# Fitting a minibinder to the strands of a glyoxalase-family enzyme

The surface this binder covers is mostly beta strand, with a hydrophobic middle and acidic side chains on either side. It belongs to a bacterial catechol 2,3-dioxygenase-like lactoylglutathione lyase family enzyme, and the binder is a helical minibinder of 90 residues.

Target sequence: MDMKLEVVILPVGDVDRAKGFYVERLGWRLDADFPIDDGYRIVQVTPPGSECSIIFGEGLTQQEAGTLHGLQLTVTDILKAQEELASRGVEVSGPFRDETGAFHHAGDTRRVPGVHPERASYGTFAAFKDLDGNEWFLQEVTERAPGR

Starting binder: NKKKRKKAAKKARKRLDQYIKNAPDIDEENREELEEFMDKLVEMVEDGEPSPREAGLDFYEYFRQLRRKQYRAQRKQRKKRKKSKKKKKR

Predicted starting complex, target first:
């Protein structure tokens, strides 16, 4: 039975500010900005090429703004992705690698500065935060392992 | 309370009509489906269930499903055109 991640609720403070960051600054696709009712609003935004979306708004979650960590995107050229994000005013940490090949999502423990020496697929990462502090990782994937 | 339900249905229709009108990425076929769905939801709100808030959520979920179907169809059509152009070049 297939189970596909469809949406992730992103805890934000000011909804319009968050919308501006993801849609206008990052250029991600705005799918909906729908005022369900007074004090209840859903904004859905989809990263380029993703079938999974983020949603944020009013009345969606009790989580404090900016507390979501460990969201991860794949890109085919991480240096170009960093340059594009930087040109849009996004502060990007990295590139970095993990000497053990494991992911790490709690801070910068085990991060070694620089791209993977051979630019191996899956081997190079970067990170950025939105304006509320929610954290995203980028991983360079140039070819996928079988079955992925 | 029949008067409250009629007021709630009118409010729900106004909100949903405005959203459909301002939704720029919906093709004509999917717009028609959304309008039919909206008509059913508004009628149900007038009949007492769902509430206007629940109707808004049902509309959002239906809207999201139609947009996914639209994007998938567009991707399939683009792949078909690429295949046809490759065959004509041979």
């Amino acid at each position: 039975m297939d189970m596909k991640l469809e949406v992730v609720i992103l805890p934000v403070g000011d909804v319009d500010r968050a919308k501006g960051f993801y849609v206008e600054r990052l250029g991600w696709r705005l799918d909906a900005d729908f005022p369900i009712d007074d004090g209840y609003r859903i904004v859905q935004v989809t990263p380029p090429g993703s079938e999974c979306s983020i949603i944020f708004g009013e009345g969606l979650t009790q989580q404090e703004a900016g507390t979501l960590h460990g969201l991860q995107l794949t890109v085919t050229d991480i240096l170009k992705a960093q340059e594009e994000l930087a040109s849009r005013g996004v502060e990007v940490s990295g590139p970095f690698r993990d000497e053990t090949g494991a992911f790490h999502h709690a801070g910068d423990t085990r991060r070694v500065p620089g791209v993977h020496p051979e630019r191996a697929s899956y081997g190079t990462f970067a990170a950025f935060k939105d304006l509320d502090g929610n954290e995203w990782f980028l991983q360079e994937v140039t070819e996928r392992a079988p079955g992925r | 309370n029949k008067k409250k339900r009629k007021k709630a249905a009118k409010k729900a229709r106004k909100r949903l009509d405005q959203y459909i009108k301002n939704a720029p990425d919906i093709d004509e076929e999917n717009r028609e489906e959304l309008e039919e769905f909206m008509d059913k939801l508004v009628e149900m709100v007038e009949d007492g269930e769902p509430s206007p808030r629940e109707a808004g959520l049902d509309f959002y979920e239906y809207f999201r499903q139609l947009r996914r179907k639209q994007y998938r169809a567009q991707r399939k059509q683009r792949k078909k055109r690429k295949k046809s152009k490759k065959k004509k070049k041979r």

Every verdict on binding here is computed from a predicted structure, with nothing measured. At the start, binder helix 1 lays L16 and Y19 against target F34, while helix 3 runs from target Y40 across F34 to E6 and R29. Mutations always refer to the binder, and each mutant is compared with the parent sequence, meaning the best design so far.

## Around target F34 and E6

The first mutant combines L16A, Y19R and L57Y, and it ranks worse. Binder L16 and Y19 normally cover target F34, and L57 rests on target I36 and Y40. The mutant cannot be placed reliably. Stripping hydrophobic cover from F34 is a plausible cause, though the bulkier residue at 57 may contribute.

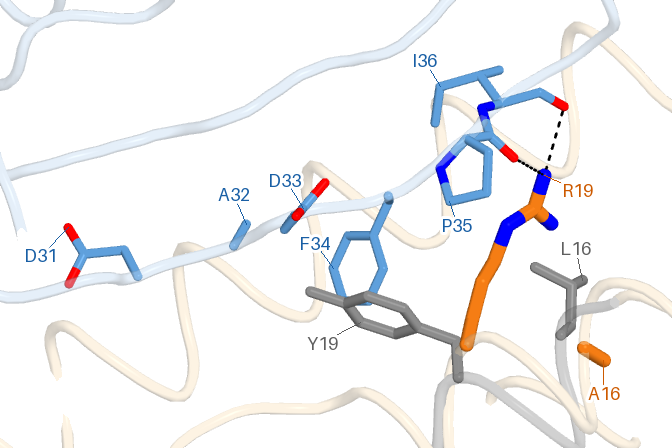
Y19R and L16A beside target D31 to I36, with old side chains in gray, new ones in orange and target residues in blue. In every panel, a dashed line is a polar contact in that particular model; the discussion ignores those that don't recur across predictions.

With Y19F, N22S and R68K, predicted affinity is higher. Binder F19, lacking the tyrosine hydroxyl, lies against target A32 and D33 as well as F34. Binder K68 keeps the salt bridge to target E6 but gives up E51, and position 22 has no lasting contact either way. The broader packing may explain the gain, but nothing isolates it. All three mutations carry forward.

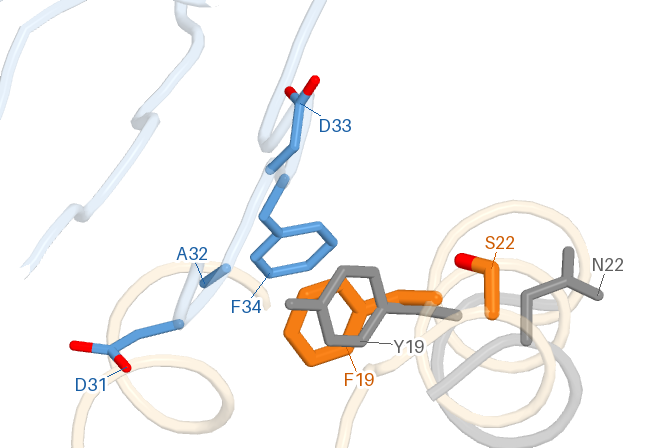
Y19F and N22S, shown with target D31, A32, D33 and F34.

R15A, L57I and Y60F together rank far lower. In the parent sequence, R15 pairs with target D38, L57 covers target I36 and Y40, and Y60 sits on target F34 and I42 while hydrogen bonding to Q44. Alanine and phenylalanine cannot supply those polar links, which may be why no dependable binding mode emerges.

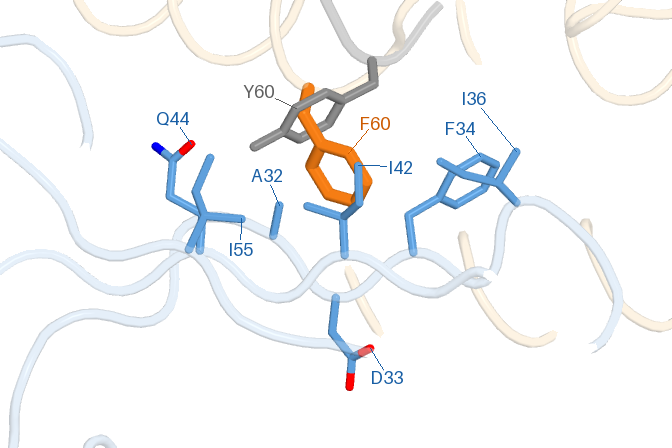
Y60F among target F34, I36, I42 and Q44.

L16G alone is less likely to bind, by the model. The leucine that leans on target F34 is gone, and the binder's placement becomes uncertain. Glycine also favors helices poorly, so both packing and helix 1 stability could suffer.

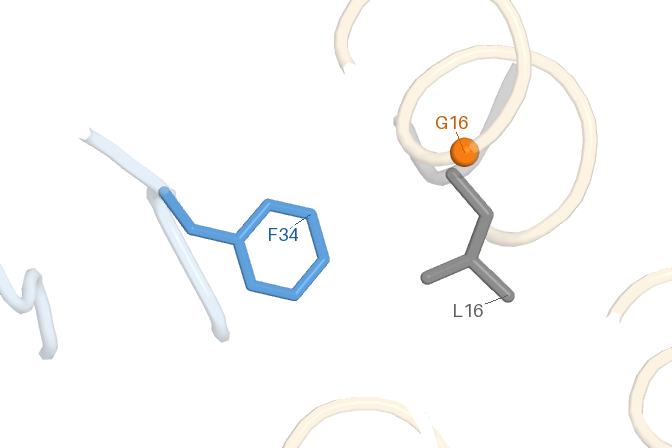
L16G next to target F34.

## Helix 3 near target R29, D31 and E6

Y71R ranks better and joins the parent sequence. The arginine lies against target R29 as the tyrosine does, but binder R71 and R67 now both sit near that positive charge, and binder R75 loses its salt bridge to target E51. These contacts do not explain the gain, although extra positive charge may suit a generally acidic surface.

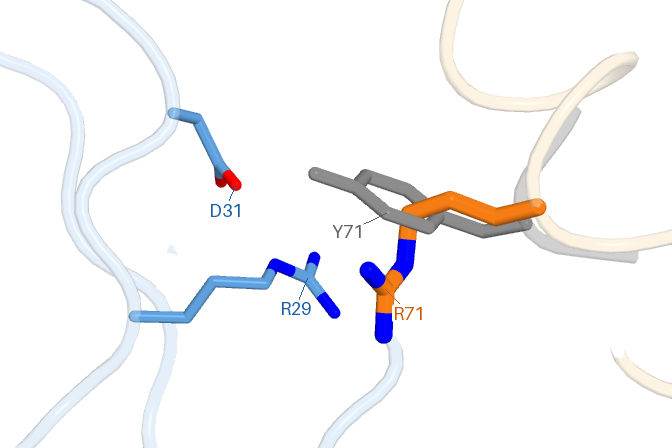
Y71R with target R29 and D31.

Predicted affinity is far lower for F59I, K68R and R71E, and the model finds no convincing complex. The mutant removes an aromatic ring from target F34 and reverses a charge near target R29 and D31. Arginine at 68 already pairs with target E6 in the starting design, so the other two mutations seem likelier culprits.

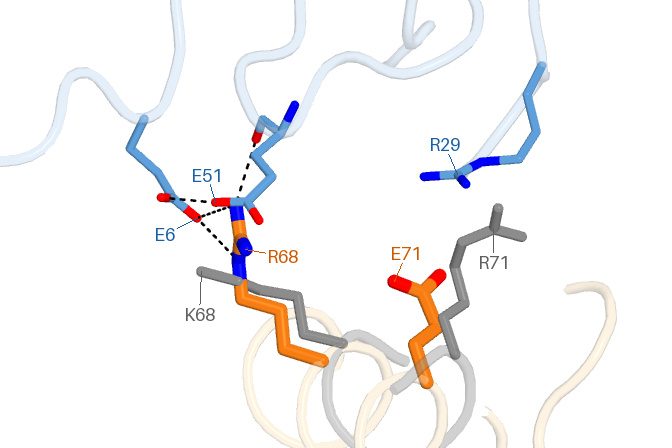
K68R and R71E with target E6, R29 and E51.

The mutant carrying F63V, R64K and R71A ranks far worse. Binder F63 only grazes target D31 and A32, whereas R64 both pairs with target E6 and hydrogen bonds to Q44. Lysine may struggle to do both jobs, and alanine removes the long side chain beside target R29. Without a trustworthy structure, the blame cannot be divided.

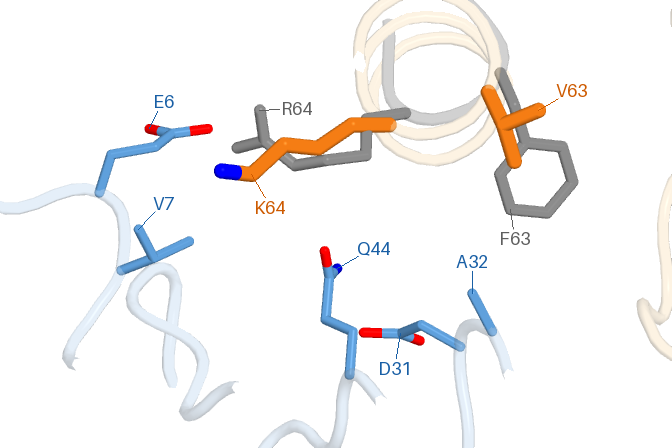
R64K and F63V overlaid on the parent's pose, with target E6, D31, A32 and Q44.

A23L, in the loop after helix 1, makes the design far less likely to bind, by the model. The alanine has no consistent target contact, and the leucine merely brushes target D31. That hardly accounts for the drop; perhaps the larger side chain disturbs the binder's own loop.

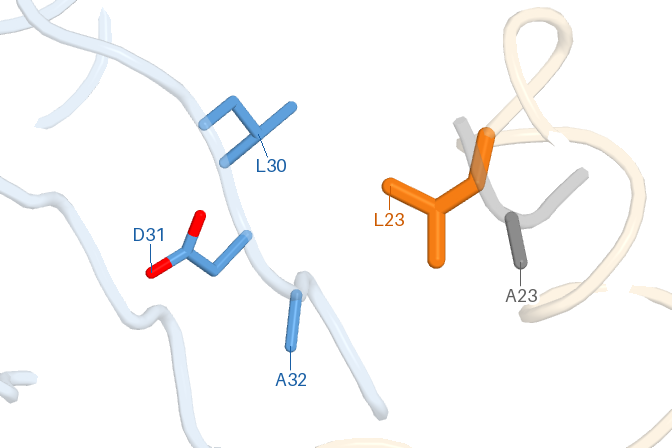
A23L near target L30, D31 and A32.

## The hydrophobic middle and the D37–D38 edge

L16A, Y60W and R64L rank lower as a set. Binder W60 spreads over target A32, F34, I36, I42 and Q44, but makes no hydrogen bond to Q44. Binder L64 moves to target D31, abandoning E6 and Q44, while A16 scarcely reaches target F34 and F19 slips off target A32. Wider packing at 60 apparently cannot offset these losses, even with new contacts from binder R67 to target L30 and D31.

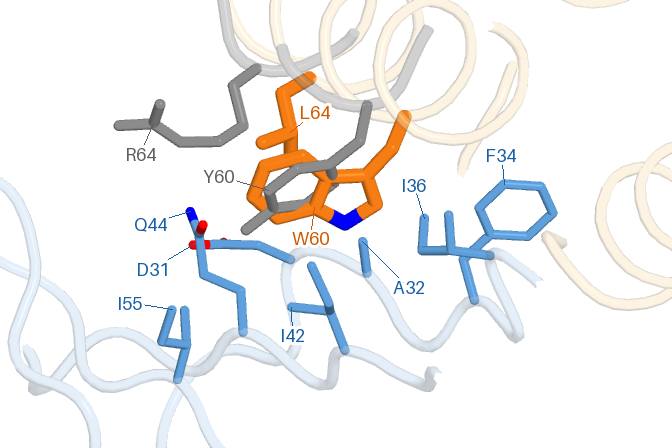
Y60W and R64L with target D31, A32, F34, I42 and Q44.

On its own, R15A lowers predicted affinity. The arginine lies along target D37 and forms a salt bridge with D38, whereas alanine just skims target F34. Losing a charge partner for this acidic edge is the simplest reading.

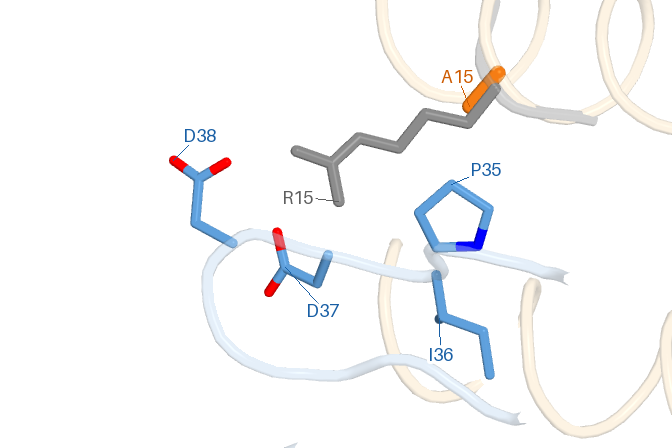
R15A beside target P35, I36, D37 and D38.

Combining R15E, F19R and R71Q gives a mutant that ranks far worse, with no settled position on the target. Glutamate would face the like charges of target D37 and D38, arginine replaces the ring covering target A32 to F34, and glutamine removes the positive charge at 71. Any of these could hurt.

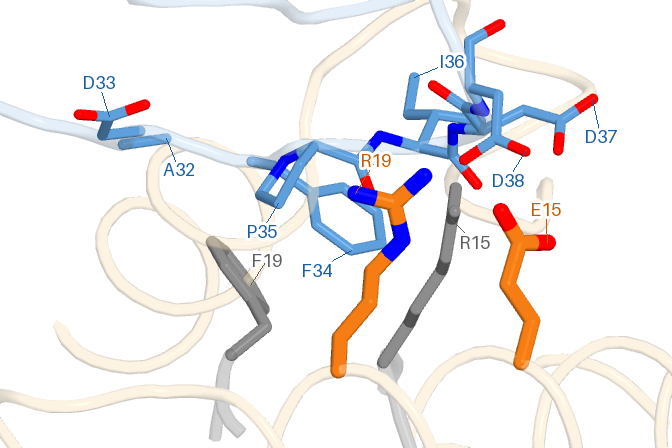
R15E and F19R superimposed on the parent's pose, along target A32 to D38.

## Binder positions 67 and 68

R67M is more likely to bind, by the model, and is kept. The arginine hydrogen bonds to the backbone of target D31 but sits close to target R29; methionine makes no persistent contact. Meanwhile, binder R71 gains a salt bridge to target D31, and R75 regains its bridge to target E51. Thinning out crowded positive charges may let the remaining ones pair better.

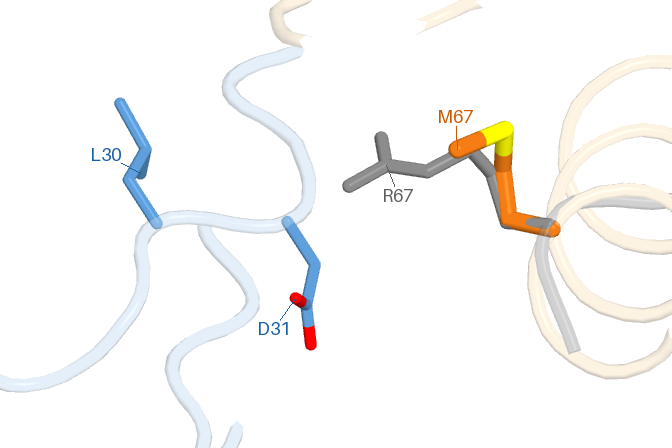
R67M with target L30 and D31.

K68Y ranks lower than this new parent sequence. The lysine's salt bridge to target E6 disappears, and tyrosine finds no steady partner. Binder R64 also stops packing against target Q44, although F63 now meets target D31. Position 68 appears to prefer a positive charge.

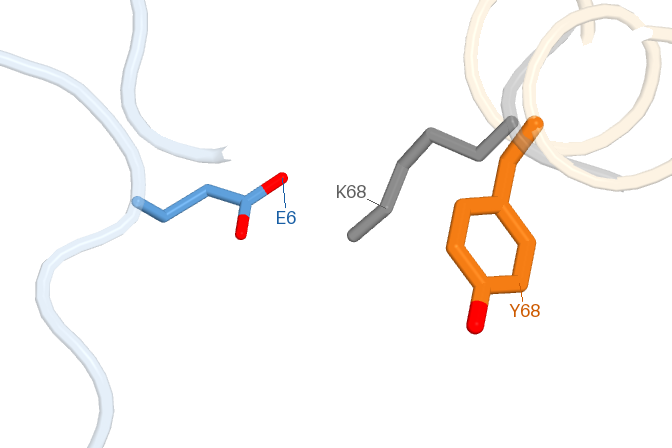
K68Y beside target E6.

## The stretch from target F34 to Y40

For P52Q, predicted affinity is far lower. Binder P52 has no regular contact with the target and the mutant cannot be docked with confidence, so contacts offer no explanation. Proline may help define the start of helix 3, positioning the neighboring R53.

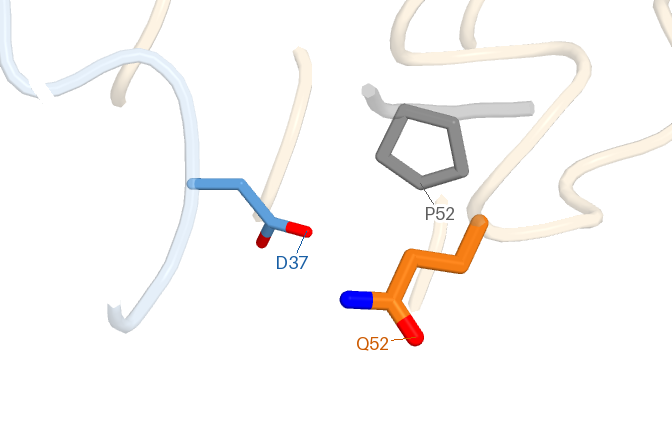
P52Q laid onto the parent's pose, with target D37.

R53Q, F59V and F63I together rank far lower, leaving the bound arrangement unresolved. Binder R53 normally rests on target Y40 and forms a salt bridge with D37, which neutral glutamine cannot reproduce. The other mutations replace rings near target F34 and A32 with beta-branched residues, which are smaller and less comfortable in helices.

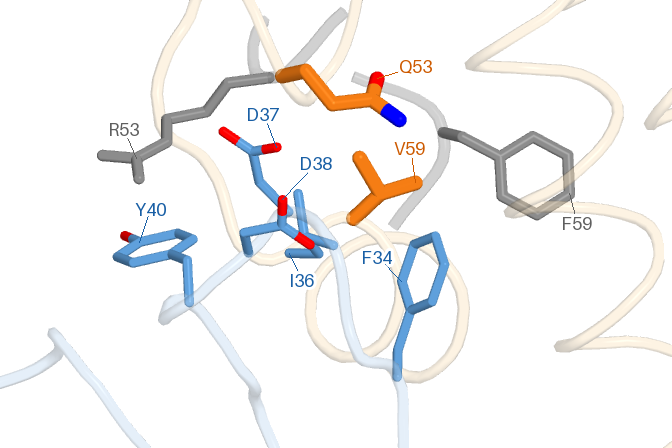
R53Q and F59V mapped onto the parent's pose, with target F34, I36, D37, D38 and Y40.

The mutant with R15A, L16I and L57I ranks higher and is carried forward. Binder A15 loses the salt bridge to target D38, I16 only lightly touches target F34, and I57 keeps target Y40 but leaves I36. Binder R53 gains a hydrogen bond to the backbone of target D38, while R75 loses target E51. These contacts explain little, though a small reseating of the helices is possible. R15A ranks worse alone in an earlier parent, so its effect seems to depend on its surroundings.

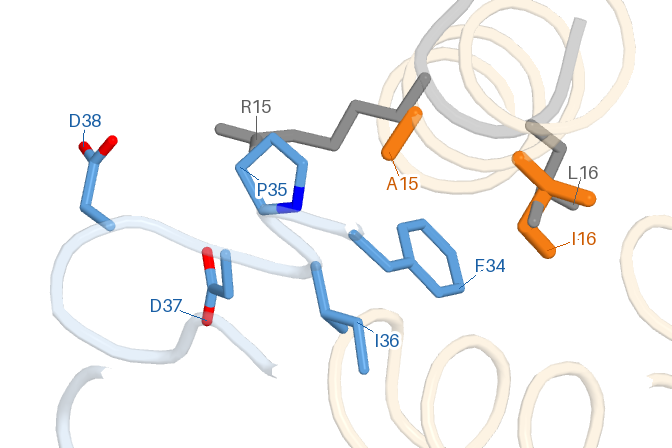
R15A and L16I alongside target F34 to D38.

## What this surface wants

That last mutant is the best overall, ranking far better than the start with a confidently predicted interface. It carries R15A, L16I, Y19F, N22S, L57I, R67M, R68K and Y71R.

Final binder: NKKKRKKAAKKARKAIDQFIKSAPDIDEENREELEEFMDKLVEMVEDGEPSPREAGIDFYEYFRQLMKKQRRAQRKQRKKRKKSKKKKKR

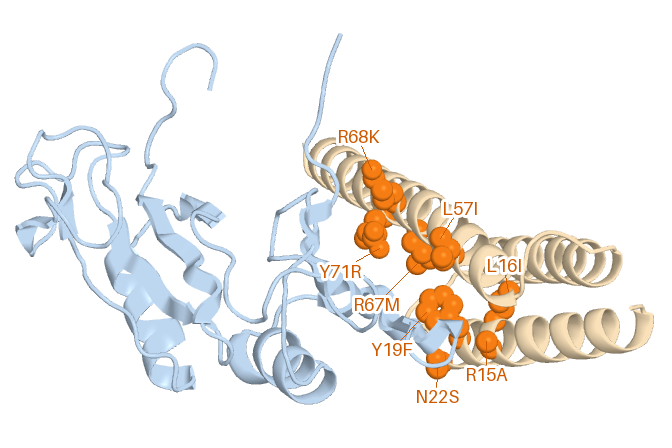
The whole final complex, with the target in pale blue, the binder in pale orange and side chains that differ from the start as orange spheres.

The predictions favor a hydrophobic center: phenylalanine at binder 19 over target A32 to F34, leucine or isoleucine at 16 and 57, and tyrosine at 60, which combines packing on target F34 and I42 with a hydrogen bond to Q44. Around it, they favor positive side chains with acidic partners. Binder K11 and R53 pair with target D37, R64 and K68 with target E6, and R71 with target D31. At binder 67, neutral methionine does better than an arginine near target R29.

The single mutants argue against glycine at binder 16, leucine at 23, glutamine at 52 and tyrosine at 68, so even positions without target contacts deserve care. Arginine at 19, acidic residues at 15 or 71, and replacements for binder R53, F59, Y60, F63 or R64 also look unfavorable, though that evidence comes only from combined mutations.